A nanobody against the toxin RelE

The site on RelE, an addiction module toxin from Methylobacteriaceae, posed a problem of mixed chemistry. Its helices, strands and loops placed aliphatic and aromatic side chains close to acidic and other polar ones. A binder must cover such nonpolar surface closely without stripping water from polar groups that it cannot supply with a partner.

The target sequence was: MRIFLPLDFAKRAAKQKVTDNDLREAVARAERDLIDARLGLALIKQRIPRAGQGRSGGFRSIIVYKRGTIAIFLHLFAKNARANLTKTETQVFRDLAATLASLSDEALERVAAAQSWRRIDDGKRDDALPQ

The starting nanobody (VHH) was: EVQLVESGGGVVQPGGSLRLSCAASGFTLMFYDMYWYRQAAGIERELIASITIFIFTNYADSVKGRFTISRDNSENTMYLQMNSLRAEDTGLYYCVKSERPGFPDSGGPLVWGQGTLVTVSS

The predicted pose of the binder on its target:
Amino acid sequence: MRIFLPLDFAKRAAKQKVTDNDLREAVARAERDLIDARLGLALIKQRIPRAGQGRSGGFRSIIVYKRGTIAIFLHLFAKNARANLTKTETQVFRDLAATLASLSDEALERVAAAQSWRRIDDGKRDDALPQ
Amino acid sequence: EVQLVESGGGVVQPGGSLRLSCAASGFTLMFYDMYWYRQAAGIERELIASITIFIFTNYADSVKGRFTISRDNSENTMYLQMNSLRAEDTGLYYCVKSERPGFPDSGGPLVWGQGTLVTVSS
């Protein structure tokens, strides 16, 4: 499972003290079919809890997601800052998700490298067991 | 009302650095293609850097490796970090927004800031 943070997202997450583990947990929930909202093909919204807050507090993220393959975090926003994306904003994310999801894994790796996306699927051992 | 307010221009010696800012209001910057253009005296406006909706950056060959476009979506602000400045970088620098959110179109940018002056001189 590859997990990418574009530079804009990584900067905002760091500024809001959202950790890499918080983001990995959101993807892990999606891998177990615990998806908070489906916004379109390969596009989901997930809650990003913070320390001392439940899943209903903290942040939400828009994610390009293909099960077992890839997650790309696109946008981070606080629960109380904005209730919903507009129809137009949602369509922008859908169009982007369609484009990114159409890339082969190798093409996506080349784009991520060229655009200096940060990778947070730690590259650690595949023998981490589901428990 | 849509507004683009550039700042950070000034006088700097060759080899120096400047950081330009573009504060956007009236729209959510992250949903638009954003650009930096510059105009030197007697020359047409030149596209020097672009950043699409959130992640794709492109640069003119004349600035590649020296300039970096970025944005902070939480501040609704775009930046241009300019390093290793040269005399030929002197000019008026414009922050520019695409007409429509989402895809870039062939029509070019439609909304221009007022510009901030950069002077590279000894």

Residues are numbered sequentially along each chain, not by an antibody convention. All structures and changes in binding described here were computed, and none was measured. Each mutant carried one substitution and was compared with the template, meaning the best design up to that point.

1. Phe103, in the binder's CDR3, lay against target Asp95 and was changed to Asn. By the model, the mutant was less likely to bind. It could not be placed reliably on the target, so no new contacts could be read, but the small amide may have covered too little of the helix.

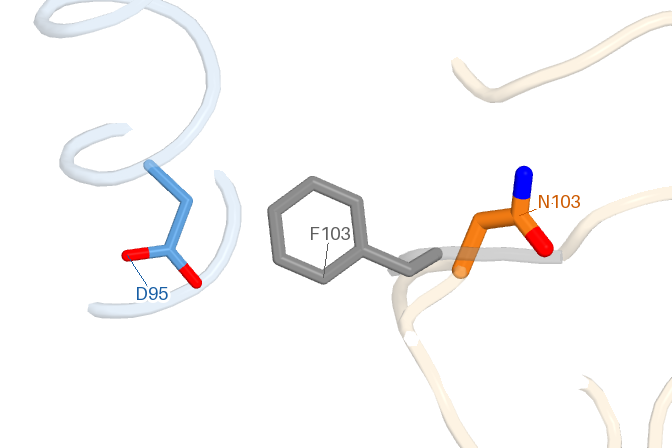
Binder Phe103 to Asn beside target Asp95, with the old side chain in gray, the new one in orange and the target in blue. Here and below, any dashes link polar atoms that lie close in one sampled model; the discussion ignores those that don't recur across predictions.

2. Phe103 to His exchanged the same ring beside target Asp95 for an imidazole. Binding again became less likely in the model, and no dependable structure emerged. Taken with Asn, this suggested that the position favored a large nonpolar face, which a smaller, polar ring did not provide.

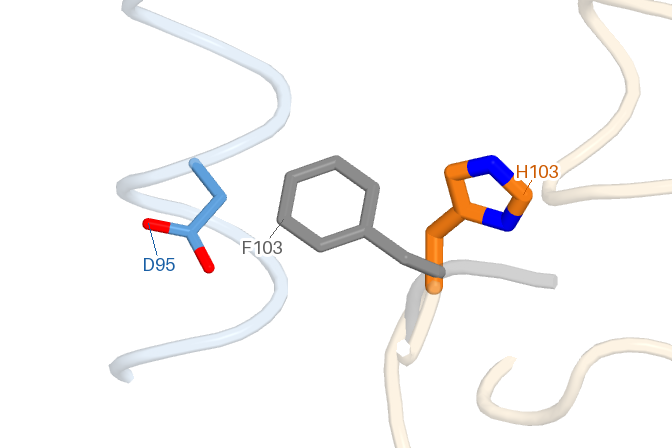
Binder Phe103 to His, with target Asp95.

3. Thr57 to Arg altered a CDR2 residue that hydrogen-bonded to target Gln115 through both backbone and side chain. The model judged this mutant more likely to bind, and it became the template. Arg57 kept the backbone bond and rested against target Leu7, a contact that its longer reach probably allowed. The gain came although the side-chain bond was lost, binder Ile53 drew back from target Val92 and Leu96, and binder Asn73 gave up its hydrogen bond to target Asp8.

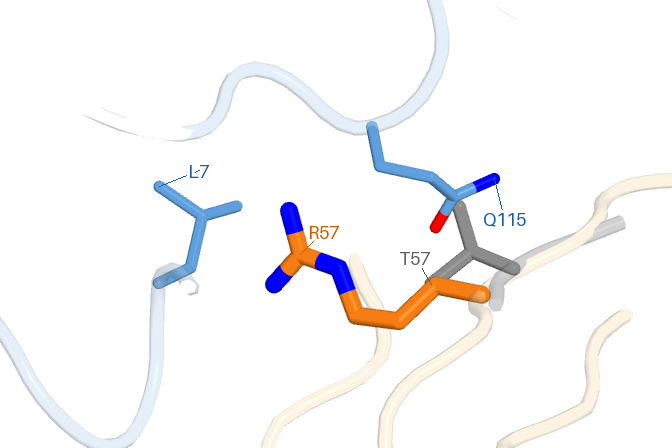
Binder Thr57 to Arg, with target Leu7 and Gln115.

4. Thr52 to Val replaced a hydroxyl with a methyl group at a CDR2 position that had no lasting contact with the target. The predicted likelihood of binding was essentially unchanged, and the template was kept. Valine also made no steady contact, which probably explained the indifference.

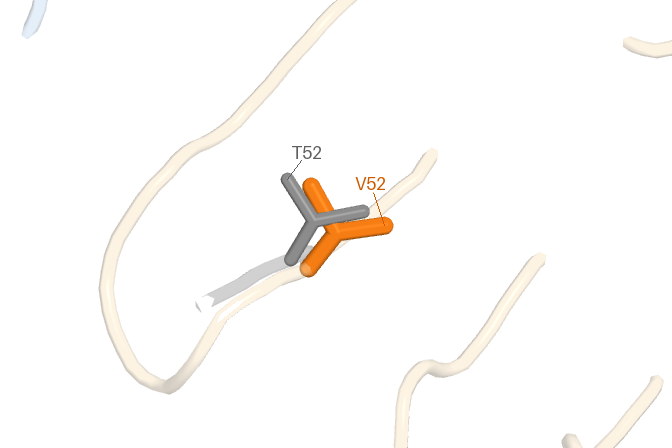
Binder Thr52 to Val, with no target residue near enough to be drawn.

5. Pro101 of CDR3, which sat against target Thr88, was changed to Glu. The mutant was far less likely to bind, by the model, and had no trustworthy bound arrangement. Removing proline may have loosened the loop, and the added carboxylate may have been repelled by nearby target Glu89. These effects could not be separated.

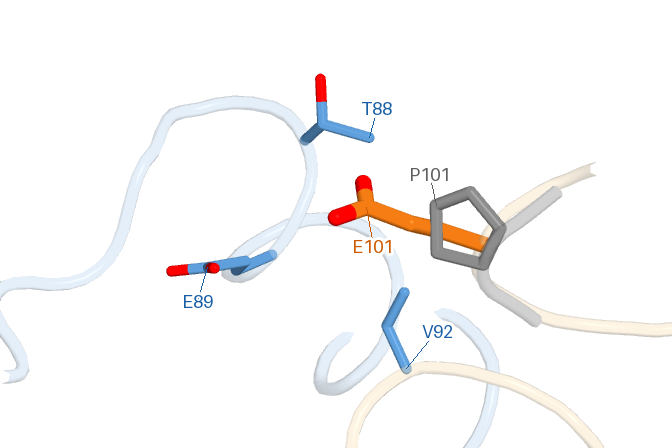
Binder Pro101 to Glu, with target Thr88, Glu89 and Val92.

6. Phe56 to Leu removed a CDR2 ring that touched target Leu96, Val111 and Gln115. The model made binding less likely. Leucine reached only Gln115, so it seemed that a hydrophobic side chain here also needed enough size to meet the target's nonpolar residues.

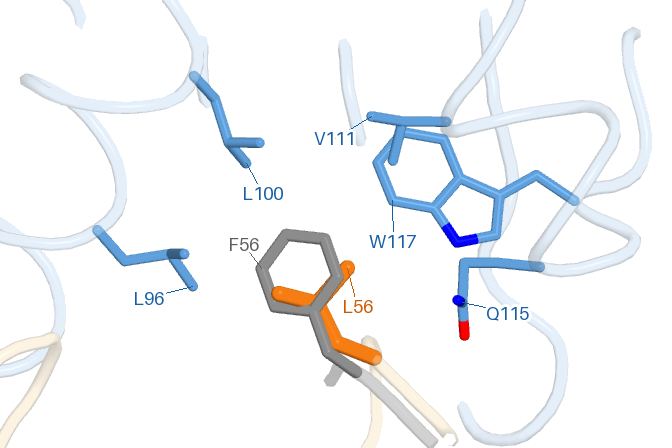
Binder Phe56 to Leu, with target Leu96, Leu100, Val111, Gln115 and Trp117.

7. Ile53 to Arg changed a CDR2 residue that by then only grazed target Leu96. This mutant was more likely to bind, according to the model, and it became the template, carrying both Arg53 and Arg57. The new arginine formed a hydrogen bond to target Thr99, while binder Phe54 gained contact with target His75 and lost it with Leu96. A long hydrogen-bond donor probably made better use of the position than a scarcely engaged aliphatic group.

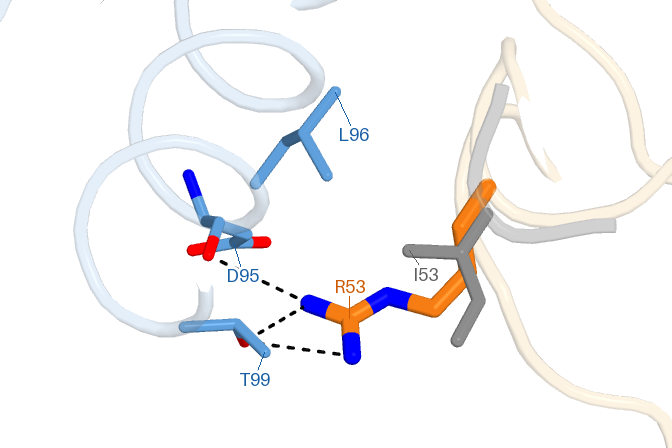
Binder Ile53 to Arg, with target Asp95, Leu96 and Thr99.

8. Phe56 to Tyr added a hydroxyl to the ring that, in this template, met target Leu96 and Gln115. The computed likelihood of binding fell sharply. Tyrosine touched target Val111 and Gln115 but not Leu96. Its neighbors shifted too, binder Phe54 trading target His75 for Leu96, and binder Ile55 trading target Leu74 for Leu100. The hydroxyl may have been hard to accommodate in nonpolar surroundings, disturbing the seating of the loop.

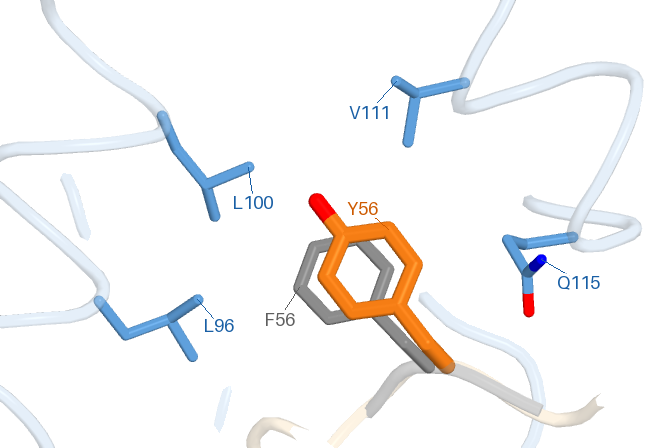
Binder Phe56 to Tyr, with target Leu96, Leu100, Val111 and Gln115.

9. Phe56 to Asn put a short amide in place of the same ring against target Leu96 and Gln115. Binding was far less likely by the model, which found no reliable complex. Since both polar replacements fared much worse than phenylalanine, and leucine also fell short, the position appeared to call for both nonpolar character and the shape of a phenyl ring.

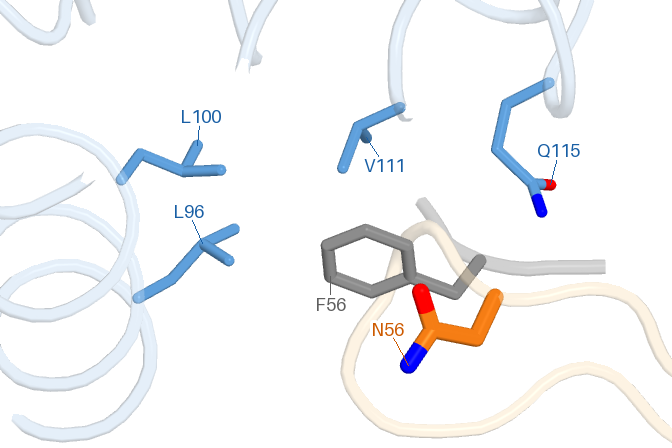
Binder Phe56 to Asn, with target Leu96, Leu100, Val111 and Gln115.

10. Phe54 of CDR2, in contact with target Leu74, His75 and Phe93, was changed to Leu. The model rated the mutant about as likely to bind as the template, which was retained. Leucine kept Phe93 but left the strand residues for target Val92 and Leu96 on the helix, and binder Asp72 formed a salt bridge with target Lys15. The new contacts apparently made up for the old.

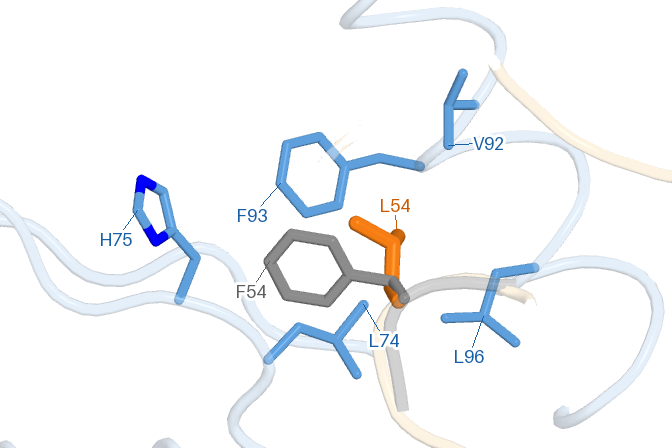
Binder Phe54 to Leu, with target Leu74, His75, Val92, Phe93 and Leu96.

11. Arg57 to Phe replaced a residue that touched target Leu7, bonded through its backbone to Gln115 and, in this template, also formed a salt bridge with Asp8. There was no appreciable change in the modelled likelihood of binding, and Arg57 stayed. The ring lay against target Asp8, and the backbone bond persisted. Positive charge therefore seemed dispensable when another large side chain supplied contact.

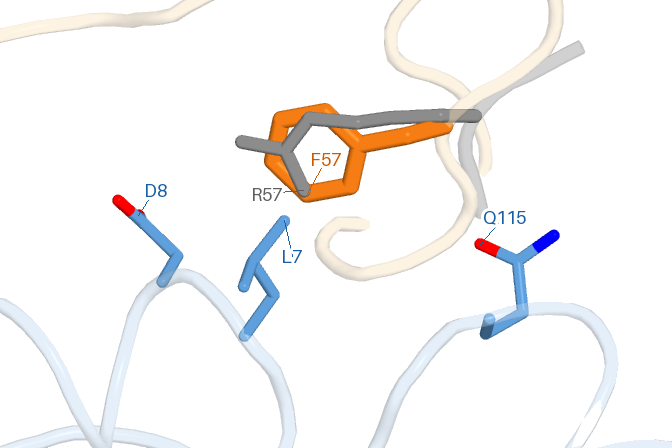
Binder Arg57 to Phe, with target Leu7, Asp8 and Gln115.

12. Arg57 to Ala cut the side chain that met target Leu7 and Asp8 down to a methyl group. The resulting nanobody was predicted to be less likely to bind. Only the backbone bond to target Gln115 remained at this position, and gains elsewhere, binder Phe54 touching target Leu96 and binder Asp72 pairing with target Lys15, did not compensate. With Thr and Ala both behind Arg, and Phe level with it, reach was the likeliest requirement.

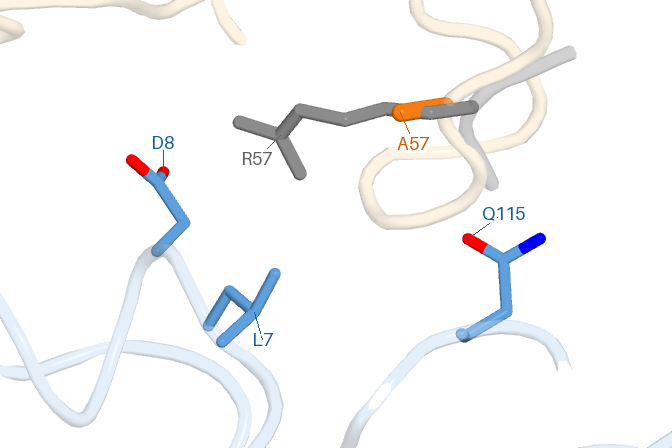
Binder Arg57 to Ala, with target Leu7, Asp8 and Gln115.

13. Ile55 to Phe enlarged a CDR2 side chain that sat among target Pro6, Leu74, Leu96 and Trp117. By the model, this made binding far less likely. No convincing placement was obtained, so the cause remained uncertain, but a rigid ring may not have fitted the hydrophobic space that the branched isoleucine occupied.

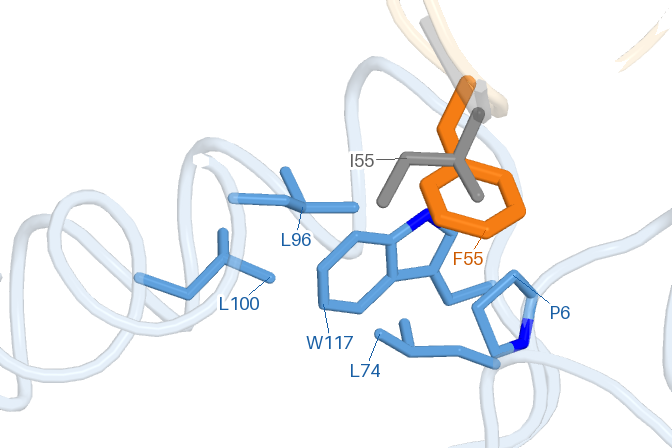
Binder Ile55 to Phe, with target Pro6, Leu74, Leu96, Leu100 and Trp117.

14. Gly102 of CDR3, which only brushed target Val92, was changed to Ala. The model found the mutant more likely to bind, and Ala102 joined the two arginines in the template. Alanine itself still made only glancing contact with Val92, but binder Phe103 now lay against target Gln91 and Val92, and binder Pro104 against target Asp95. The benefit was probably indirect: alanine allows fewer backbone conformations than glycine and may have settled the loop along the helix.

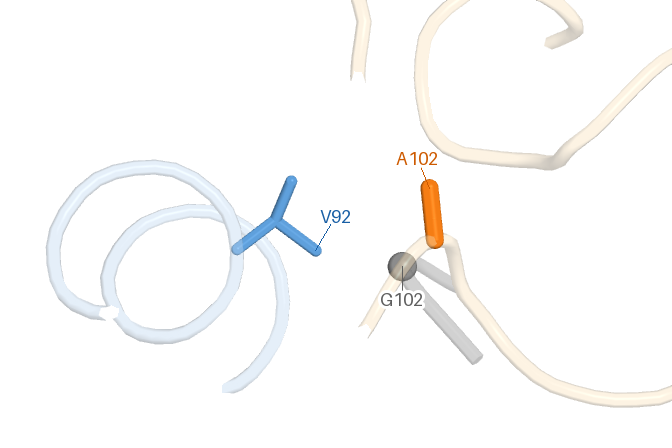
Binder Gly102 to Ala, with target Val92.

15. Phe54 to Leu was made again in the new template, where the ring touched target Leu74, His75, Phe93 and Leu96. Predicted binding was about as likely as before, and Phe54 was kept. Leucine once more met target Val92, Phe93 and Leu96, this time without the added salt bridge, suggesting that the alternative hydrophobic contacts were sufficient in themselves.

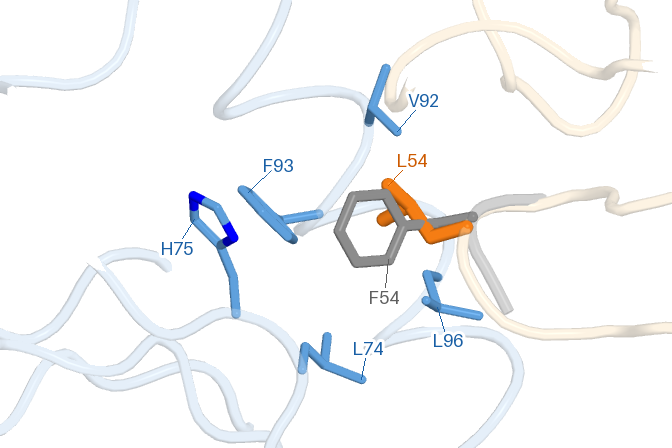
Binder Phe54 to Leu, shown with target Leu74, His75, Val92, Phe93 and Leu96.

The best design of the series combined Thr57 to Arg, Ile53 to Arg and Gly102 to Ala. By the model, it was far more likely to bind than the starting nanobody, and its interface was predicted with confidence.

Its sequence was: EVQLVESGGGVVQPGGSLRLSCAASGFTLMFYDMYWYRQAAGIERELIASITRFIFRNYADSVKGRFTISRDNSENTMYLQMNSLRAEDTGLYYCVKSERPAFPDSGGPLVWGQGTLVTVSS

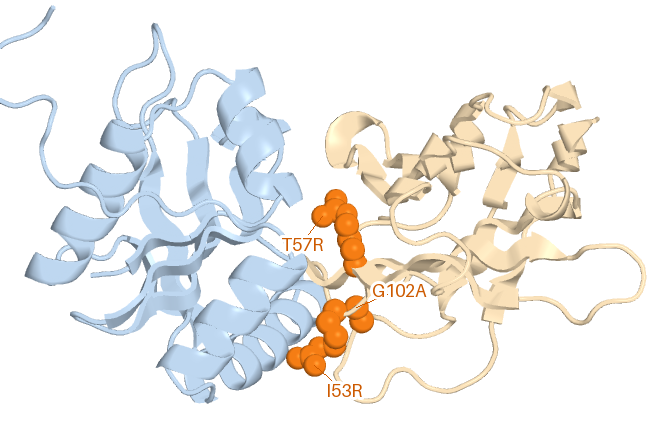
The whole final complex, with the target in pale blue, the binder in pale orange and the side chains that differ from the start as orange spheres.

Against this target, the predictions favored a hydrophobic center in CDR2 flanked by long side chains. Binder Ile55 sat among target Pro6, Leu74, Leu96 and Trp117, and binder Phe56 presented a plain phenyl ring to Leu96 and Gln115, whereas position 54 accepted either Phe or Leu. On one flank, Arg53 hydrogen-bonded to target Thr99 and the backbone of Asp95. On the other, position 57 did best with a large side chain, Arg or Phe, that reached target Asp8 while its backbone bonded to Gln115.

In CDR3, the predictions favored Pro101, Ala102 and Phe103, which together with Pro104 lay along the target helix from Thr88 to Asp95. Binder Met30 met target His75, binder Phe31 met Glu89, Val92 and Phe93, and framework Arg71 paired with target Asp8, although none of these was varied. The choices to avoid, by the model, were a bulky ring at binder position 55, a smaller or more polar side chain at 56 or 103, a short one at 57, and glutamate in place of Pro101.